# Variants of an antibody Fv against a Legionella heme NO-binding domain

The starting design was an antibody Fv modelled against a heme NO-binding domain-containing protein from Legionella. Its heavy chain met a helix of the target, and its light chain reached from that helix to a neighbouring strand.

Target: MKGIIFNEFLNFVEKSESYTLVDQIIMDSHLKSNGAYTSIGTYAPEELFQLVKALAMKNGKPTSMILQEYGEYLFEVFAKKYPQFFREKKSVFQFLEALETHIHFGVKKLYDHTELPHFECQYHSQKQMEMIYTSSRPLADFAEGLIRGCIKYHKENMTIVRENLPAKTGFKVRFVLTKGDPDE

Starting design: VH: QVQLVQSGAEVKKPGSSVKVSCKASGGSFSDSVISWVRQAPGQGLEYLGYILPIEDGARYNQKFKGRVTITADKSTSTAYMELSSLRSEDTAVYYCARGDYSEDEIIPMEYWGQGTMVTVSS VL: DVVMTQSPLSLPVTLGQPASISCRSSQSLLSWDGSSRLYWFQQRPGQSPRRLIYKGSTRDSGVPDRFSGSGSGTDFTLKISRVEAEDVGVYYCMQFQNTKATFGQGTKLEIK

Folding the sequences together gives this model.
């Protein structure tokens, strides 16, 4: 996992809570890095879960909620830092469907080629798309956060329904995204 | 006038490897998707995988996982397909095909190479 | 995996008469814009394949207007309004979605 993910998590904690809390979660997490990340460095994904757990113990939020909030925040950060990879003309569905074809765009900035998540999309209609998330890591809450950030970026009215699926190894989750009407 | 020129025919022993080249000219190699398809004698078309040269990333048919490697060299506008652990069933004509990759959408296999015959015999 | 099923597998046609080739997908090929992730190819004897139709119904440049693609969801048809001698060959449908491609078995068009 690239160091930018950890640095942005610490920035997220500072902005949403305080600078003092950033120091406290670093001390409580007993990280091999000691919270010192270079953006291009590679670090164990377990350090992110350790930071999230330490934050959860301090603010009382579930780890799932923290991961979703961070995912939403991180999407916004990447949209600002890498505008050449984001296009205003694309819908949420078109953007999310392209994730599997975009080996380099978002996935390689987060991972170092070892274990990549997979996304399979199928349209039920032009208003409803199913997305099957498959990964060796328990990051479905983070993926949901990124999806919610994508919806916000495109300013679309959309609902997400999530279901955990059986998997022999790793994690499998179904997301069903449905376009809403602006008004009833 | 997009053109795809493939390397020449090859005769291989079982258990060896083959690497087929596909040189593209005309159009933008970076805005392309290069797919690989094979056709055994008297049989239909079978997909092997593709590469997006701009992203330096490949996807493979699960049937060939671990045996096929697809690469691209942007500086020479050339794609490569390597098939390892060859068997007699791998005897086929191997095609490269170029499609368009723009606005994060793939429209595959518009232009085809001439094909490369690979014969695997004991 | 998506299975593509063509019918008929052999199609003898009289010159100047219409021809119709069916292609069925085991899954919906619907795309975000309402088009289909379905493609038609022609392979003349001894030649490389040629793409005729992309996105279910859009003809490629240089393809005669006697060729047309139709259908949606799981059921698709390639039509040739008036068969010419140069149309002899094998026709394939193909789906391409979620980074995976699958060809149909092919339909051999012959002049009787």
């Amino acid at each position: 996992m690239k160091g930018i993910i950890f640095n942005e998590f610490l920035n997220f904690v500072e902005k949403s809570e305080s600078y003092t809390l950033v120091d406290q979660i670093i001390m409580d997490s007993h990280l091999k890095s000691n919270g010192a990340y270079t953006s291009i460095g590679t670090y164990a994904p377990e350090e992110l879960f350790q930071l999230v757990k330490a934050l959860a113990m301090k603010n009382g939020k579930p780890t799932s909620m923290i991961l979703q909030e961070y995912g939403e925040y991180l999407f916004e950060v990447f949209a600002k830092k890498y505008p050449q990879f984001f296009r205003e003309k694309k819908s949420v569905f078109q953007f999310l469907e392209a994730l599997e074809t975009h080996i380099h765009f978002g996935v390689k900035k987060l991972y170092d080629h070892t274990e990549l998540p997979h996304f399979e999309c199928q349209y039920h209609s032009q208003k409803q798309m199913e997305m099957i998330y498959t990964s060796s890591r328990p990051l479905a809450d983070f993926a949901e956060g990124l999806i919610r950030g994508c919806i916000k970026y495109h300013k679309e009215n959309m609902t997400i329904v999530r279901e955990n699926l059986p998997a022999k190894t790793g994690f499998k989750v179904r997301f069903v995204l449905t376009k809403g009407d602006p008004d009833e | 006038q997009v053109q795809l020129v493939q390397s020449g025919a090859e005769v291989k022993k079982p258990g060896s490897s083959v690497k087929v080249s596909c040189k593209a000219s005309g159009g933008s190699f970076s805005d392309s998707v290069i797919s690989w398809v094979r056709q055994a004698p008297g049989q239909g078309l079978e997909y092997l995988g593709y590469i997006l040269p701009i992203e330096d990333g490949a996807r493979y048919n699960q049937k060939f996982k671990g045996r096929v490697t697809i690469t691209a060299d942007k500086s020479t506008s050339t794609a490569y397909m390597e098939l390892s652990s060859l068997r007699s069933e791998d005897t086929a004509v191997y095609y490269c095909a170029r499609g368009d990759y723009s606005e994060d959408e793939i429209i595959p296999m518009e232009y085809w190479g001439q094909g490369t015959m690979v014969t695997v015999s004991s | 995996d998506v299975v593509m099923t063509q019918s008929p597998l052999s199609l003898p046609v009289t010159l100047g008469q219409p021809a119709s080739i069916s292609c069925r997908s085991s899954q919906s090929l619907l795309s975000w814009d309402g088009s289909s992730r379905l493609y038609w190819f022609q392979q003349r004897p001894g030649q490389s394949p040629r793409r005729l139709i992309y996105k279910g119904s859009t003809r490629d440049s240089g393809v005669p207007d006697r060729f047309s693609g139709s259908g949606s969801g799981t059921d698709f048809t390639l039509k040739i309004s008036r068969v010419e001698a140069e149309d002899v060959g094998v026709y394939y449908c193909m789906q391409f979605q979620n980074t995976k491609a699958t060809f149909g078995q092919g339909t051999k068009l012959e002049i009787k």

Every structure and outcome here was predicted, and none rests on a binding measurement. Numbering is sequential along each chain.

Heavy-chain Glu55 and Asp104 hydrogen-bonded to target His102, and heavy-chain Arg59 to the backbone of target Glu100. Light-chain Leu30 and Trp32 lay against target Tyr123, while light-chain Arg37 and Lys100 formed salt bridges with target Glu97 and Glu120. Each design was made from, and compared with, the best so far, called the reference.

## Light-chain Leu30 to Val, Ser31 to Gly, Gly34 to Glu and Thr99 to Ser

By the model, this design was far less likely to bind than the start, and it had no reliable pose. Shorter side chains may have weakened the packing of Leu30 against target Tyr123 and Ser125, and of Thr99 against target Glu100.

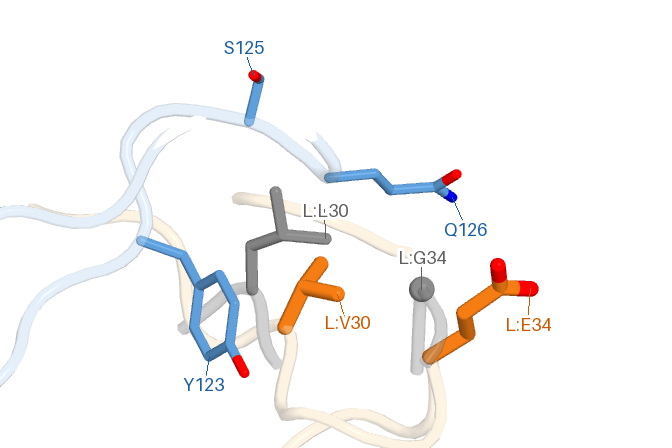
Light-chain Leu30 to Val and Gly34 to Glu (old gray, new orange) with target Tyr123, Ser125 and Gln126 (blue). Only one of the repeated predictions is pictured each time, with dashes for its possible hydrogen bonds; the text goes by what most predictions agree on, which may be fewer bonds.

## Heavy-chain Ala58 to Phe; light-chain Asn98 to Leu

Predicted binding became far less likely, and the Fv could not be placed confidently. Asn98 had hydrogen-bonded to the backbone of target Cys121, which a leucine side chain cannot do.

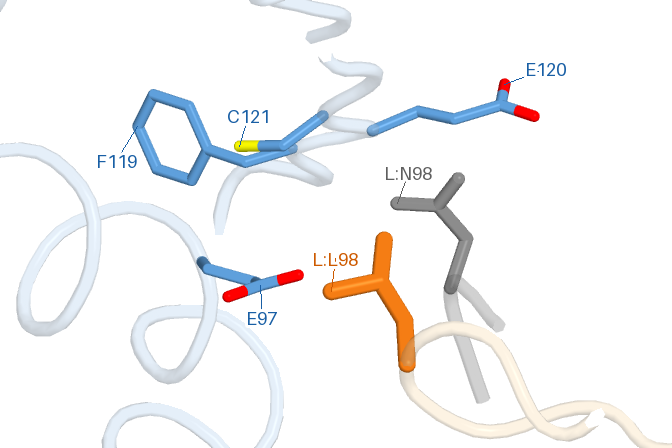
Light-chain Asn98 to Leu beside target Glu120 and Cys121.

## Heavy-chain Asp104 to Gly; light-chain Trp32 to Tyr

The model rated this design far more likely to bind, and it became the reference. Gly104 gave up the hydrogen bond to target His102, while Tyr32 preserved packing against target Gln94 and Tyr123. Heavy-chain Leu52 gained contact with target Thr101, and heavy-chain Glu55 a backbone hydrogen bond to target Lys109. Removing the aspartate may have let the heavy chain settle against the helix, although neither edit was tested alone.

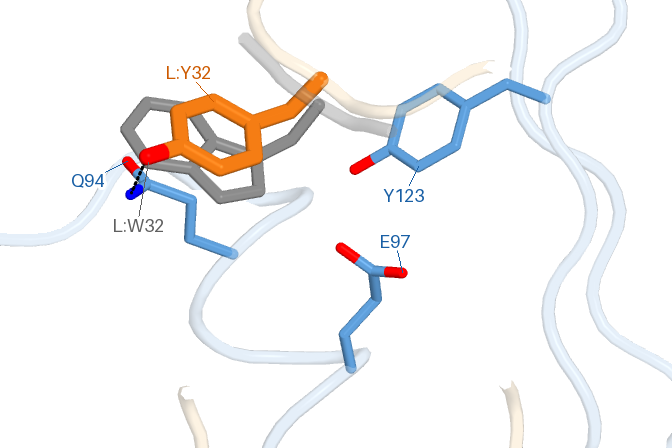
Light-chain Trp32 to Tyr among target Gln94, Glu97 and Tyr123.

## Heavy-chain Tyr50 to Arg and Gly57 to Ile; light-chain Gln27 to Leu and Ser31 to Thr

These edits made binding far less likely in the model, leaving no dependable pose. The original residues had only grazed the target, so their contacts did not explain the loss.

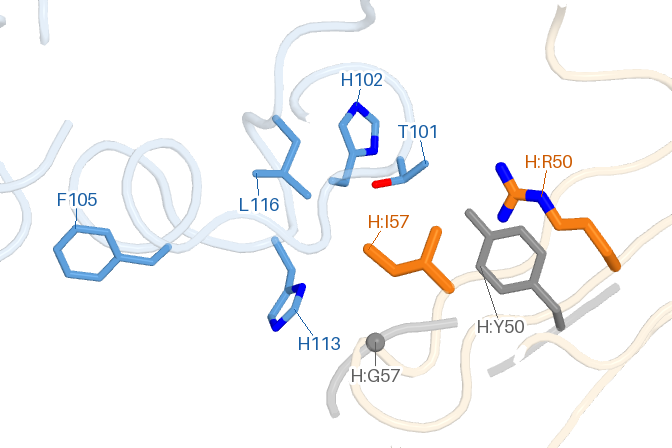
Heavy-chain Tyr50 to Arg and Gly57 to Ile near target Thr101, His102 and Phe105.

## Heavy-chain Gly57 to Tyr and Glu103 to Asp

Binding was predicted to be less likely. Tyr57 hydrogen-bonded to target His104, but the shorter Asp103 lost the glutamate's salt bridge with target Lys90 and hydrogen bond to the backbone of target Glu88. Heavy-chain Glu55 also parted from target His102.

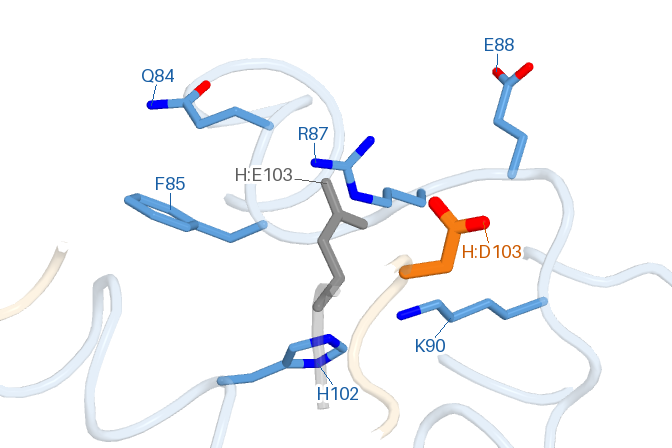
Heavy-chain Glu103 to Asp with target Arg87, Glu88 and Lys90.

## Heavy-chain Glu55 to Tyr, Gly57 to Tyr and Ala58 to Pro; light-chain Tyr32 to Trp

This combination was computed to be far less likely to bind. Tyr55 rested against target Phe85, His102 and His104, and Tyr57 against target Ile103, while Trp32 kept the tyrosine's partners. The new packing perhaps failed to repay the loss of Glu55's hydrogen bonds to target His102 and Lys109.

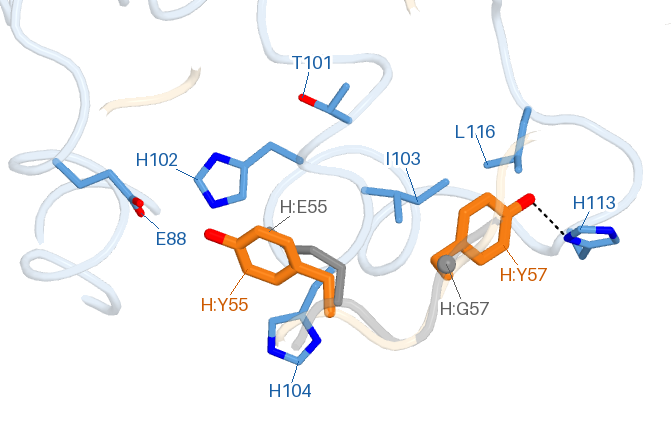
Heavy-chain Glu55 to Tyr and Gly57 to Tyr near target His102, Ile103 and His104.

## Heavy-chain Ile54 to Leu, Gly57 to Tyr, Ala58 to Pro and Glu103 to Gly

The model judged this design less likely to bind. Tyr57 again met target Ile103, while Leu54 and Pro58 made no lasting contact. Gly103 formed a backbone hydrogen bond to target Gln94 but had no charge to offer target Lys90.

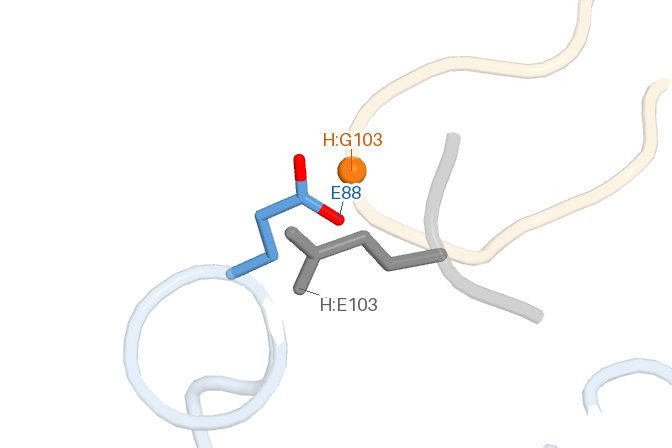
Heavy-chain Glu103 to Gly near target Glu88, with the old binder superposed on the new pose.

## Heavy-chain Ala58 to Pro and Glu103 to Gly

On its own, this pair also lowered the predicted likelihood of binding. Neither residue held the target, and heavy-chain Leu52 left target Thr101 and Phe105. Heavy-chain Tyr101 took over the hydrogen bond to target His102, apparently without compensating.

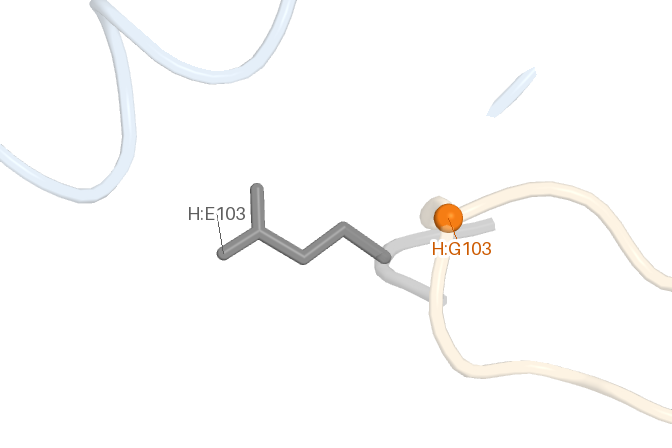
Heavy-chain Glu103 to Gly, with the old binder superposed on the new pose and no target residue near enough to draw.

## Heavy-chain Gly57 to Ile and Arg59 to Val

The modelled chance of binding fell sharply, and no trustworthy pose emerged. Arg59 had held target Glu100 by a salt bridge and a hydrogen bond while lying against target Phe105. Valine lacks both that charge and that reach, although Ile57 may also have contributed.

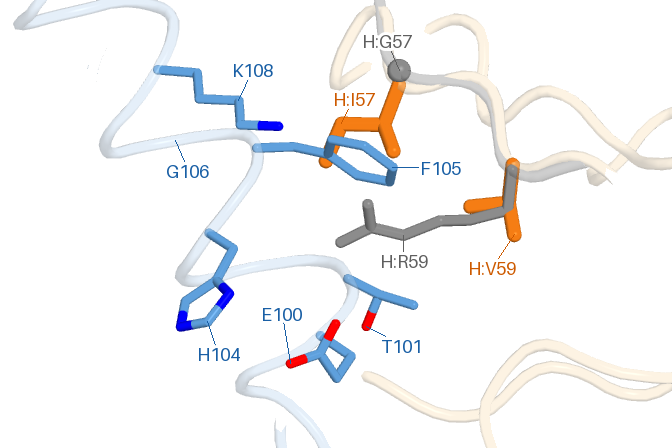
Heavy-chain Arg59 to Val and Gly57 to Ile, overlaid on the reference pose near target Glu100 and Phe105.

## Heavy-chain Arg59 to Tyr and Tyr101 to Phe; light-chain Leu30 to Gly and Lys100 to Ser

This design too was far less likely to bind by the model, which could not place it reliably. The edits removed the positive partners of target Glu100 and Glu120 and the side chain covering target Tyr123 and Ser125; any of these losses could have mattered.

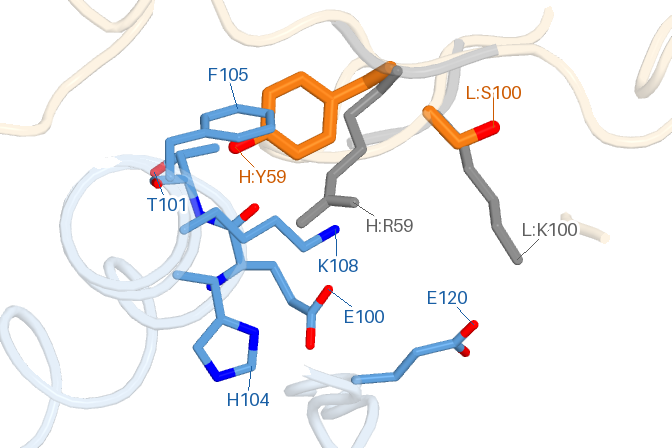
Heavy-chain Arg59 to Tyr and light-chain Lys100 to Ser, overlaid on the reference pose near target Glu100 and Glu120.

## Heavy-chain Ala58 to Pro and Glu103 to Asp; light-chain Tyr32 to Trp and Arg37 to Lys

Binding was predicted to be more likely, and all four edits entered the reference. Asp103 paired with target Lys89 in place of Lys90. Trp32 lay against target Phe93, Gln94 and Glu97, with a backbone hydrogen bond to the last. Lys37 kept the salt bridge to that glutamate and added packing, and light-chain Ser31 gained a hydrogen bond to it. Pro58 had no persistent contact, but neighbouring Arg59 now bonded to target His104. Fuller engagement of target Glu97 plausibly helped, though no edit could be credited separately.

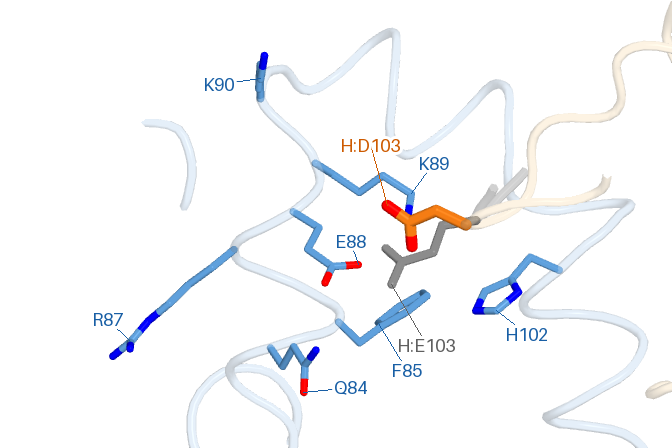
Heavy-chain Glu103 to Asp with target Glu88, Lys89 and Lys90.

## Heavy-chain Glu55 to Ile; light-chain Trp32 to Tyr

Against the new reference, the model found binding less likely. Ile55 still touched target Phe105, but Tyr32 exchanged target Phe93 and Glu97 for Tyr123, and light-chain Ser31 lost its hydrogen bond.

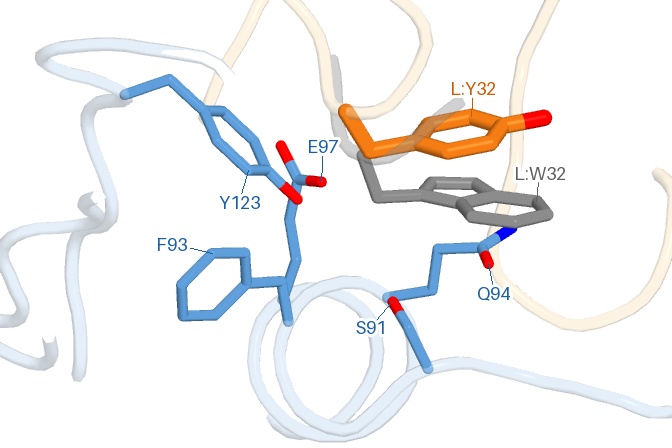
Light-chain Trp32 to Tyr near target Phe93, Glu97 and Tyr123.

## Heavy-chain Asp103 to Glu; light-chain Trp32 to Tyr, Asn98 to Ser and Lys100 to Arg

These edits left the Fv less likely to bind, by the model. Tyr32 retained the tryptophan's contacts, suggesting that the cost lay elsewhere. Glu103 lost the salt bridge to target Lys89, Arg100 lost that to target Glu120, and Ser98 bonded to target Glu100 instead of Cys121.

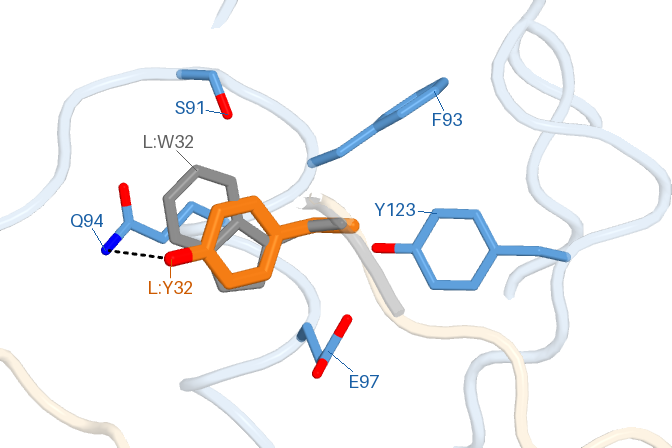
Light-chain Trp32 to Tyr beside target Phe93, Gln94 and Glu97.

## Heavy-chain Glu55 to Leu; light-chain Trp32 to Phe

The computed likelihood of binding dropped. Leu55 stayed against target Phe105, but Phe32 lost target Phe93 and Glu97, and light-chain Ser31 again lost its bond. The smaller ring may have supported this loop arrangement less well.

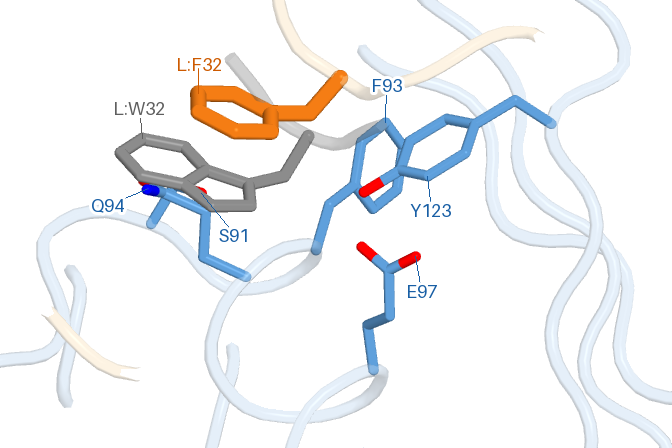
Light-chain Trp32 to Phe among target Phe93, Glu97 and Tyr123.

## Heavy-chain Tyr101 to Phe and Ile106 to Leu; light-chain Ser31 to Val and Gly34 to Leu

The model considered binding far less likely and settled on no clear pose. Valine could not supply Ser31's hydrogen bond to target Glu97, one possible cause; the other replaced residues had only brushed the target.

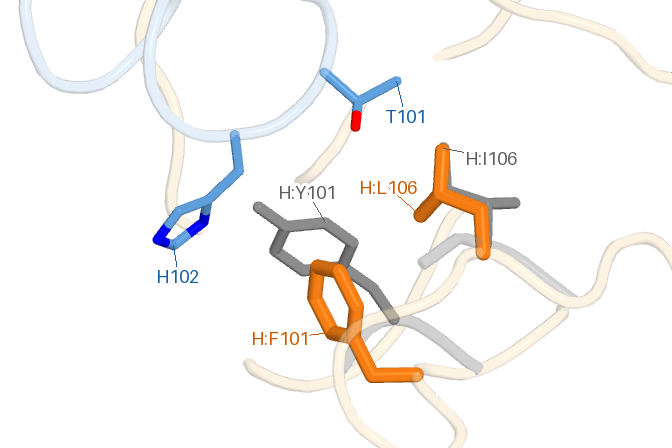
Heavy-chain Tyr101 to Phe and Ile106 to Leu, overlaid on the reference pose near target Thr101 and His102.

## Light-chain Ser28 to Tyr and Leu30 to Tyr

This design was predicted to be about as likely to bind as the reference, which was retained. Tyr28 added packing against target Tyr123 and His124, and Tyr30 kept the leucine's partners. Extra aromatic surface here brought no evident advantage.

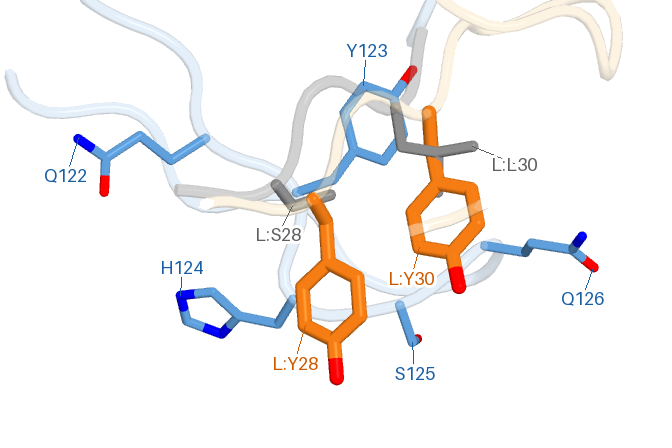
Light-chain Ser28 to Tyr and Leu30 to Tyr along target Tyr123, His124 and Ser125.

## Heavy-chain Gly104 to Met; light-chain Ser28 to Tyr, Leu30 to Met and Trp32 to Tyr

In the model, binding became less likely. Met104 reached target Phe85, Lys89 and His102, and Tyr28 and Met30 both lay against target Tyr123. Tyr32 gained hydrogen bonds but stopped packing against target Glu97. The contacts gave no clear explanation.

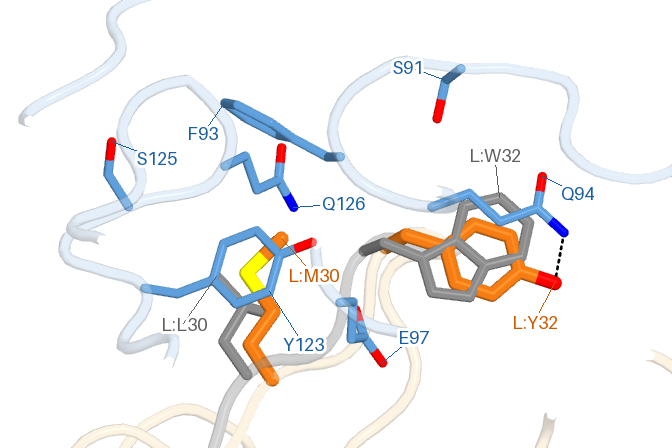
Light-chain Trp32 to Tyr and Leu30 to Met near target Gln94, Glu97 and Tyr123.

## The final design and what the target favored

The best design carried heavy-chain Ala58 to Pro, Glu103 to Asp and Asp104 to Gly, with light-chain Arg37 to Lys. By the model it was far more likely to bind than the start, and its interface was predicted with moderate confidence.

Final design: VH: QVQLVQSGAEVKKPGSSVKVSCKASGGSFSDSVISWVRQAPGQGLEYLGYILPIEDGPRYNQKFKGRVTITADKSTSTAYMELSSLRSEDTAVYYCARGDYSDGEIIPMEYWGQGTMVTVSS VL: DVVMTQSPLSLPVTLGQPASISCRSSQSLLSWDGSSKLYWFQQRPGQSPRRLIYKGSTRDSGVPDRFSGSGSGTDFTLKISRVEAEDVGVYYCMQFQNTKATFGQGTKLEIK

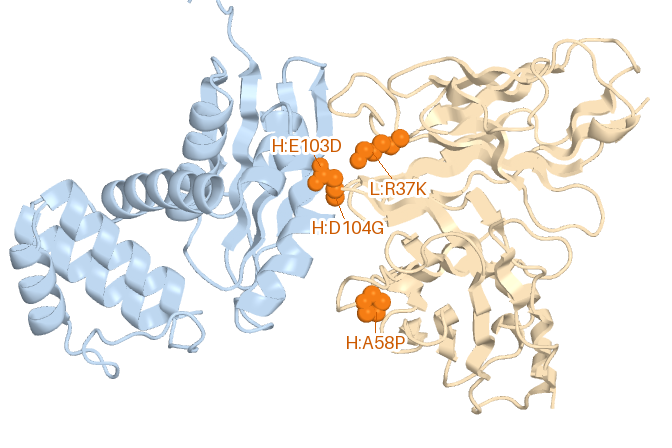
The final complex, with the target pale blue, the binder pale orange and side chains differing from the start as orange spheres.

The predictions favored positive side chains opposite the target's glutamates: heavy-chain Arg59 at target Glu100, light-chain Lys37 at target Glu97 and light-chain Lys100 at target Glu120. They also favored an acid at heavy-chain position 103, facing a target lysine, with glycine beside it. In the light chain, Ser31 and Asn98 supplied small hydrogen-bonding groups, and position 30 accommodated leucine or tyrosine against the strand. Light-chain position 32 suited a large aromatic ring, with tyrosine serving in an earlier reference and tryptophan preferred in the final setting.

The predictions disfavored every design that enlarged heavy-chain Gly57 or replaced heavy-chain Glu55, heavy-chain Arg59, or light-chain Ser31, Asn98 or Lys100. Because edits always came in groups, these preferences remain inferences, but added bulk repeatedly failed to make up for lost polar contacts.